Interviewer: The target is coiled-coil-helix-coiled-coil-helix domain-containing protein 7, from Laurasiatheria: MPMVARRLRDPDINPCLSESDASTRCMDENNYDRERCSTYFLKYKNCRKFWNSIMVQRRQNGVTPSMPTAAERDEILGSMGKMPY

The starting binder is: MTMKEDLLELAEKVKKFIQENRKLPIIKISKDLKKALKETEEKYGDLIEDKELKTAFYWVLVYFFDDDEFDRSFADYKEDHVDELLYLIKKSN

Backbone model:
């Protein structure tokens, strides 16, 4: 299997797997009617926007990996008190 | 052209669009690309039977038809969705 073909399934590359899976379930259950699933898509997009902003900040500060791992993400979310997406 | 060939042509067009524009701070999704996405959905959306392939196609619509622009820092993950679509098209019969 090519190294990059299934990046969306790696939780350390895709920080929003549960949100993407929820969106996929919505599409499957609603015959791919995107309008019925718009709130799920919005949640996924907001999740990616949030973690992308964290990734950019970490990259600027020389932190590796720039996208936080699952464990690091749990720590970041825990420190916030409220879900940011 | 076949459904597979048309889907492949579309996915490669989207990937080329990303590759050509990824250095711009803000990448504006062209009307021509949105038109190609819409026409492909209208022609094939109800005909795609493979659930994985259909899901991958619809994610590309979410990221390129439904959006107007994106910051270049999003280019890699949007390209991951295009690469998933390409993989599944090439895997299909």

Designer: Every structure and change in binding described here is computed, not measured.

Interviewer: Does Tyr87Trp, in the binder's fourth helix, tighten or loosen binding?

Designer: Neither, by the prediction. Tyrosine rests against target Arg6, and the larger tryptophan also reaches target Met3, to no evident benefit. The starting design remains the baseline.

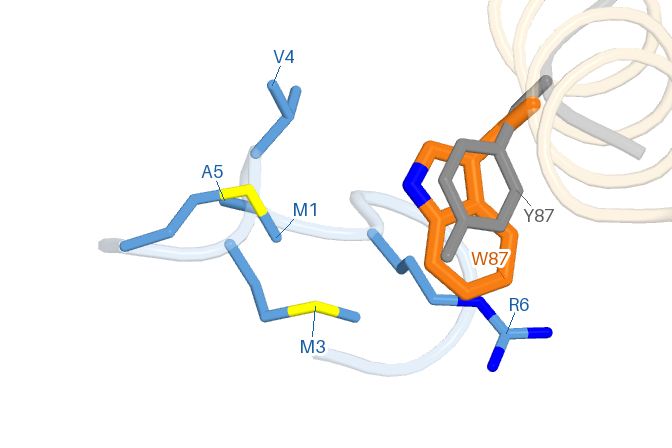
Tyr87Trp near target Met3 and Arg6, with the old side chain gray, the new one orange and target residues blue. Throughout, dashed lines are the polar contacts of just the one model drawn; the text goes by what most predictions agree on, which may be fewer bonds.

Interviewer: After Phe65Ser, in the third helix, how well does it bind?

Designer: About as well as before, computationally. Phenylalanine only grazes target Arg34, so the small serine has little to lose by falling out of contact. The baseline stands.

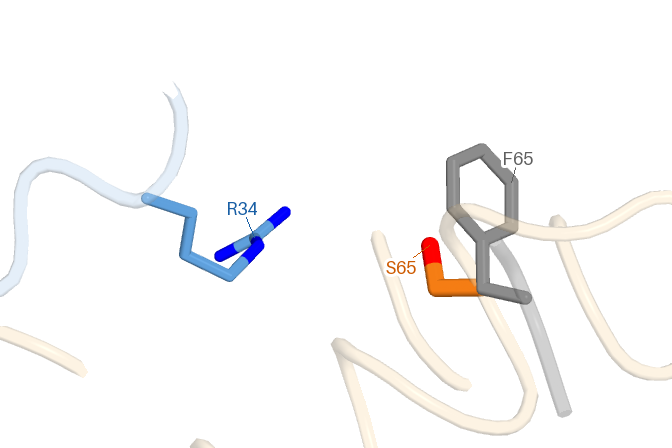
Phe65Ser beside target Arg34.

Interviewer: Do Glu52Lys and Leu61Tyr, both in that helix, improve affinity?

Designer: No, predicted affinity drops, so neither is kept. Tyrosine lies against target Arg34 as leucine does, but the positive lysine cannot keep Glu52's salt bridge with target Arg6. Bridges from binder Glu41 and Glu84 also disappear. Charge reversal is a plausible cause, though neither mutation is isolated.

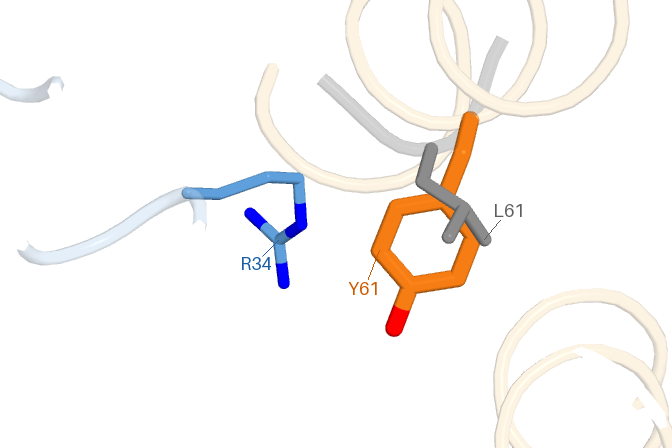
Leu61Tyr beside target Arg34.

Interviewer: Could Tyr87Phe give a tighter hold?

Designer: The modelled hold stays similar, and the baseline is unchanged. Phenylalanine still leans on target Arg6, suggesting the hydroxyl is dispensable.

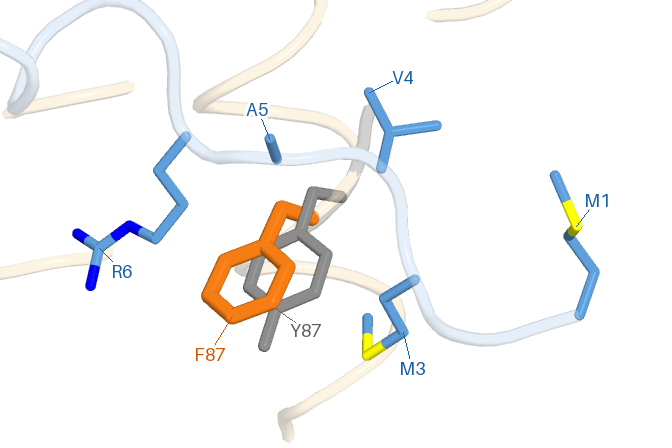
Tyr87Phe near target Val4 and Arg6.

Interviewer: With Phe65Leu, is binding tightened or loosened?

Designer: Tightened, in the prediction, making this the baseline. Leucine, like phenylalanine, only brushes target Arg34. Nearby, binder Asp66 now packs against that arginine and binder Tyr63 against target Lys45, while some other contacts fade. The effect may be indirect, and since serine brings no gain, smaller size alone doesn't explain it.

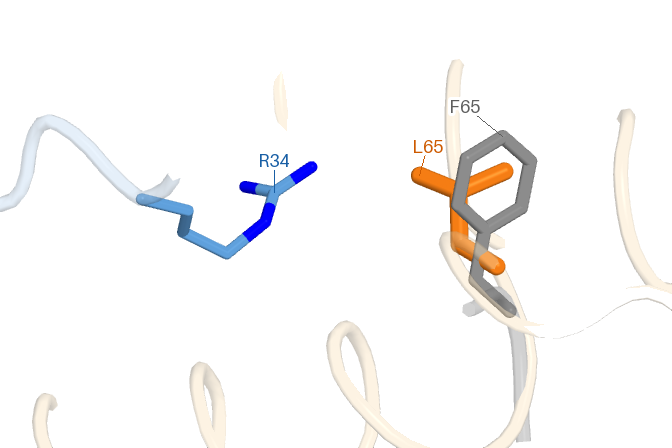
Phe65Leu beside target Arg34.

Interviewer: How does it bind after Leu61Val?

Designer: Less well, the prediction says, so leucine stays. Both touch target Arg34, and the contacts offer no clear explanation. Valine is shorter and less suited to helices, which might matter.

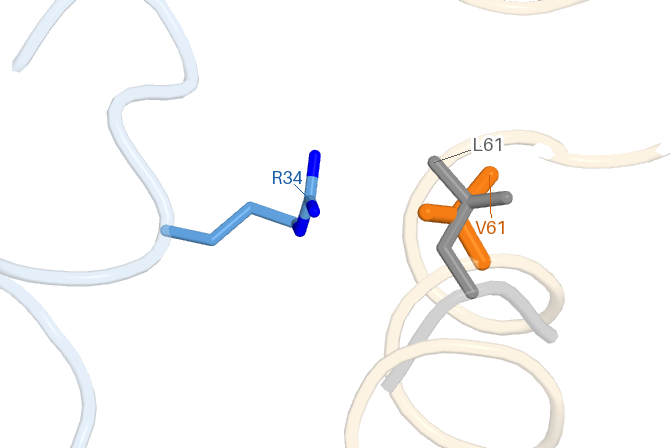
Leu61Val beside target Arg34.

Interviewer: Does affinity improve with Tyr58Arg in the third helix and His81Arg in the fourth?

Designer: No, computed affinity falls sharply, and the mutant is dropped. In the baseline, Tyr58 nestles against target Met27, Tyr32 and Arg34, while His81 touches target Leu8 and hydrogen-bonds to target Tyr44. The mutant has no reliable docked arrangement. Replacing both rings with positive chains may suit this arginine-rich surface poorly, but I can't divide the blame.

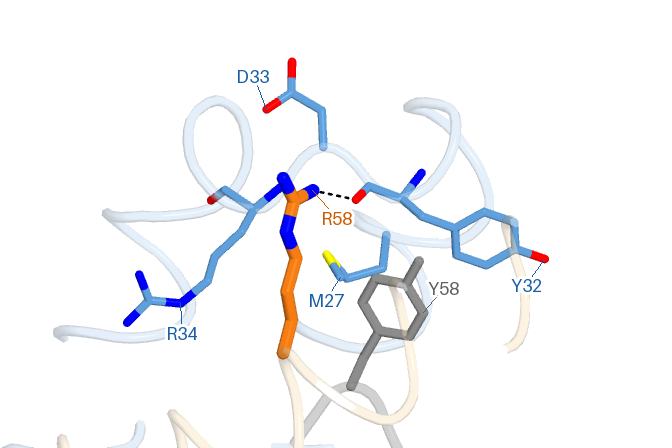
Tyr58Arg near target Met27, Tyr32 and Arg34.

Interviewer: Could Tyr58Glu with Glu84Gly strengthen the hold?

Designer: No, a far looser hold is predicted, again without a trustworthy placement, so both are discarded. Position 58 loses its ring, and glycine removes the fourth-helix side chain that bridges to target Arg6 and touches target Leu8. Glycine can also destabilize helices, so either mutation could be responsible.

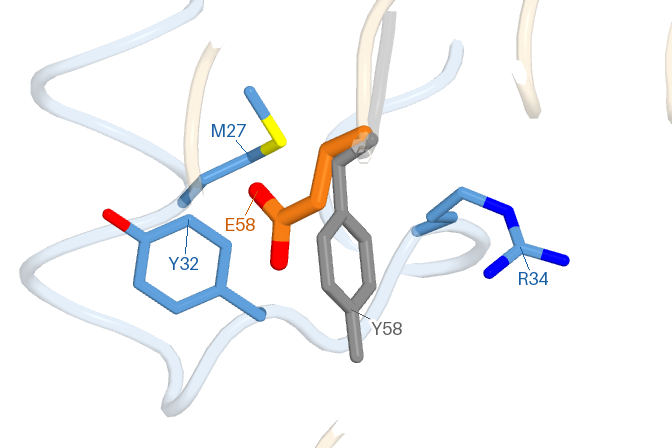
Tyr58Glu laid onto the earlier design's pose, near target Met27, Tyr32 and Arg34.

Interviewer: Does Lys54Phe, in the third helix, tighten or loosen binding?

Designer: It loosens predicted binding greatly, so lysine stays. Lysine lies against target Tyr32, whereas the mutant cannot be positioned with confidence. Perhaps that aromatic neighbor suits a flexible, positive chain better than a rigid ring.

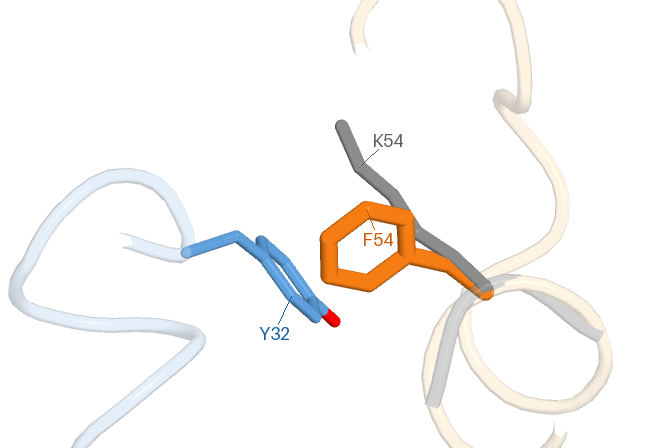
Lys54Phe laid onto the earlier design's pose, beside target Tyr32.

Interviewer: And how well does it bind after Thr55Glu, next door?

Designer: Less well by the computation, so threonine stays. It touches target Thr24 and hydrogen-bonds to target Tyr32. Glutamate keeps the first contact, loses the bond and brings negative charge close to target Asp28, probably causing repulsion.

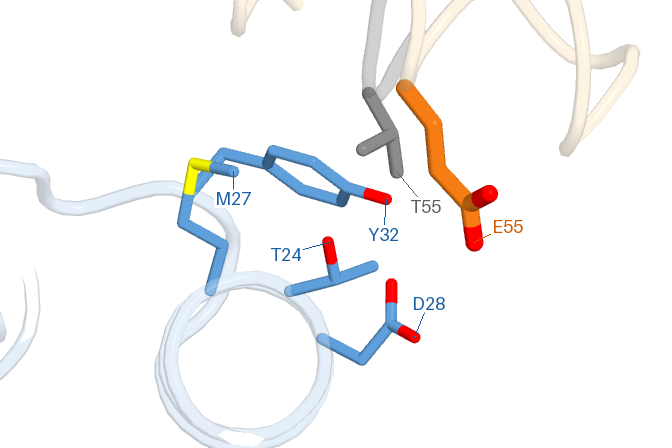
Thr55Glu among target Thr24, Met27, Asp28 and Tyr32.

Interviewer: Do Asp66Tyr, in a loop, and His81Ile improve affinity?

Designer: No, modelled affinity drops, and neither is kept. Aspartate's salt bridge with target Arg34 gives way to a glancing tyrosine contact. Isoleucine holds neither of histidine's partners, target Leu8 and Tyr44, and the binder shifts. Both losses could contribute.

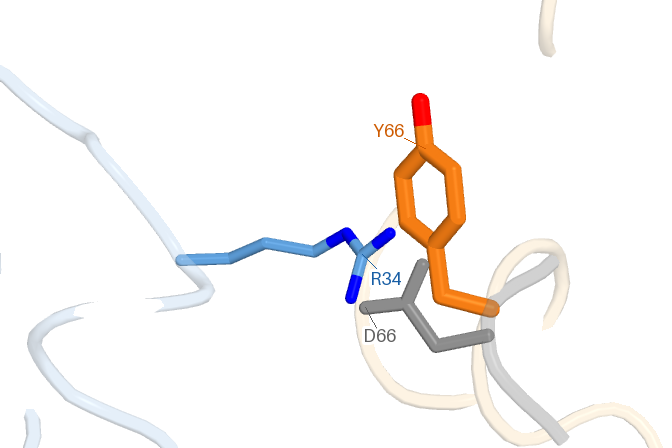
Asp66Tyr beside target Arg34.

Interviewer: Could Tyr63Leu, in the third helix, give a tighter hold?

Designer: Yes, a far tighter one is predicted, and this becomes the baseline. Tyrosine rests on target Lys45, while leucine makes no lasting target contact. However, binder Trp59 gains packing against target Ser20 and Met27 and a hydrogen bond to target Thr24. Less bulk may let the helix seat better, though Thr55Glu yields those same gains, so they can't be the whole explanation.

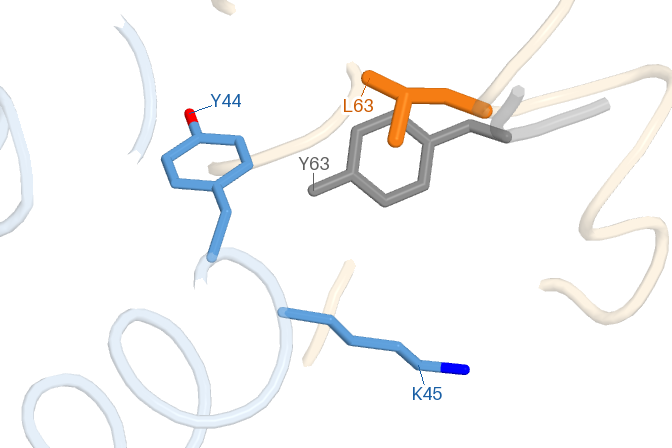
Tyr63Leu near target Tyr44 and Lys45.

Interviewer: With Leu65Ile and the loop mutation Asp67Asn, is binding tightened or loosened?

Designer: Seemingly neither, in the prediction, so the baseline stands. Isoleucine loses leucine's faint touch on target Arg34, and neutral asparagine gives up aspartate's salt bridge with target Lys45. That bridge appears dispensable, at least in this combination.

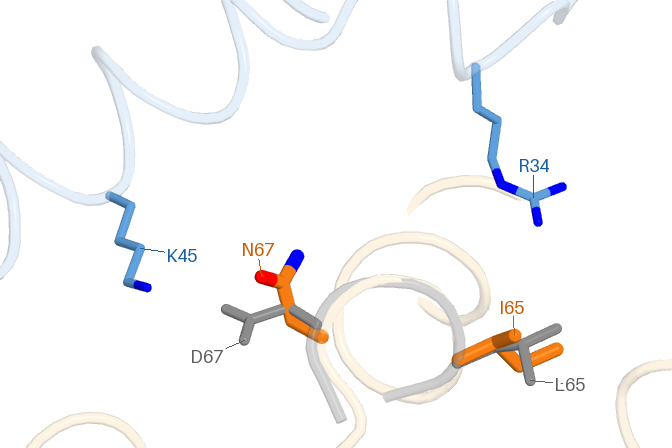
Asp67Asn and Leu65Ile near target Arg34 and Lys45.

Interviewer: How well does it bind after Asp71Glu, in the second strand?

Designer: It is expected to bind about as before, and aspartate stays. The charge is unchanged, and neither side chain steadily contacts the target.

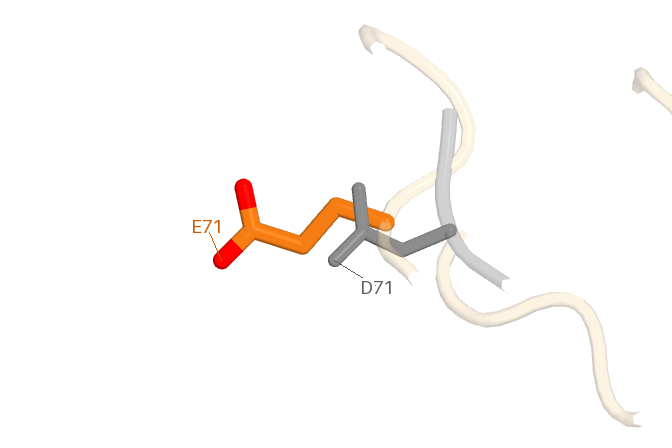
Asp71Glu, with no target residue close enough to be drawn.

Interviewer: Does His81Leu improve affinity?

Designer: No, predicted affinity drops, so histidine stays. Leucine scarcely reaches target Leu8 and loses both packing and hydrogen bonding with target Tyr44. With only one mutation involved, this suggests the polar ring itself is useful.

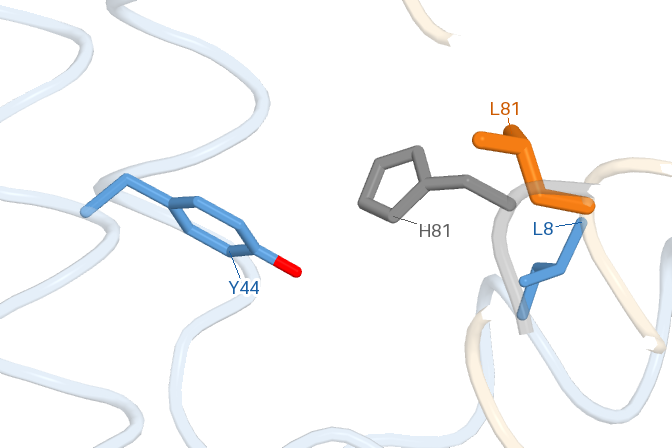
His81Leu near target Leu8 and Tyr44.

Interviewer: Could Phe74Glu and Lys78Arg, both in the fourth helix, tighten the hold?

Designer: Yes, the computed hold is tighter, and both join the baseline. Phenylalanine lies against target Lys45 and Lys49, and glutamate keeps only the Lys49 contact. Lys78 has no steady partner, whereas arginine approaches the like-charged target Lys45. An acid may suit this positive patch, but it forms no salt bridge, and neither mutation can be credited alone.

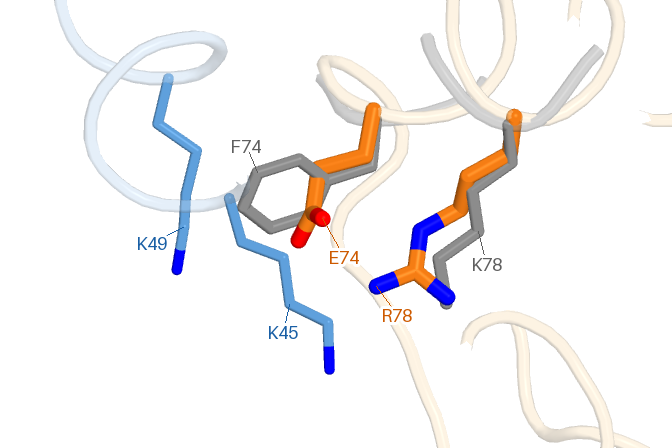
Phe74Glu and Lys78Arg near target Lys45 and Lys49.

Interviewer: Does Trp59Arg, in the third helix, tighten or loosen binding?

Designer: Neither, by the look of the prediction, so tryptophan stays. It packs against target Ser20, Ser23, Met27, Phe41 and Tyr44 and hydrogen-bonds to target Thr24. Arginine keeps the Tyr44 contact and hydrogen-bonds to Ser23, Thr24 and the backbone of Ser20. Polar bonds may compensate for lost packing.

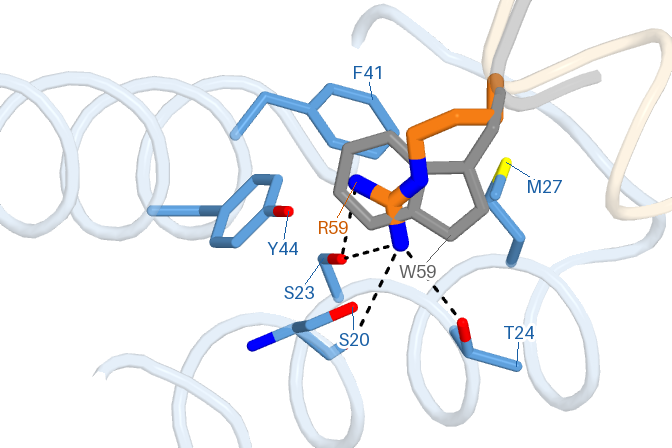
Trp59Arg among target Ser20, Ser23, Thr24, Met27, Phe41 and Tyr44.

Interviewer: Which design is best overall?

Designer: The one carrying Tyr63Leu, Phe65Leu, Phe74Glu and Lys78Arg, predicted to bind far better than the start, with a confidently modelled interface: MTMKEDLLELAEKVKKFIQENRKLPIIKISKDLKKALKETEEKYGDLIEDKELKTAFYWVLVLFLDDDEFDRSEADYREDHVDELLYLIKKSN

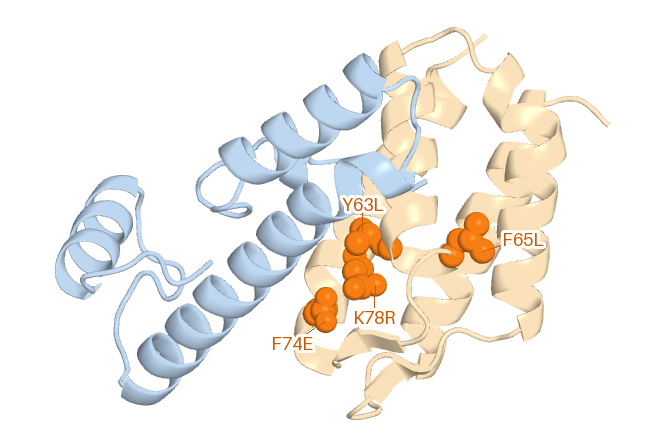
The final complex, with the target pale blue, the binder pale orange and side chains that differ from the start as orange spheres.

Interviewer: What does this target want from a binder?

Designer: The predictions favor an interface carried by the third and fourth helices. On the binder, they favor Lys54 and a small hydrogen-bonding Thr55 against target Tyr32, Leu61 against target Arg34, and His81 beside target Leu8 and Tyr44. Tyr58 looks worth keeping, though it only changes in paired mutants. Position 59 accepts tryptophan's packing or arginine's hydrogen bonds, and 87 accepts any aromatic tried.

Binder acids meet the target's arginines: Glu52 and Glu84 at Arg6, Asp80 at Arg7, and Glu41 and Asp66 at Arg34, although their individual worth is untested. Leucine is favored at 63 and 65 despite little direct contact, as is Glu74 together with Arg78. The predictions argue against phenylalanine at 54, an acid at 55 near target Asp28, valine at 61, and a purely hydrophobic replacement for His81.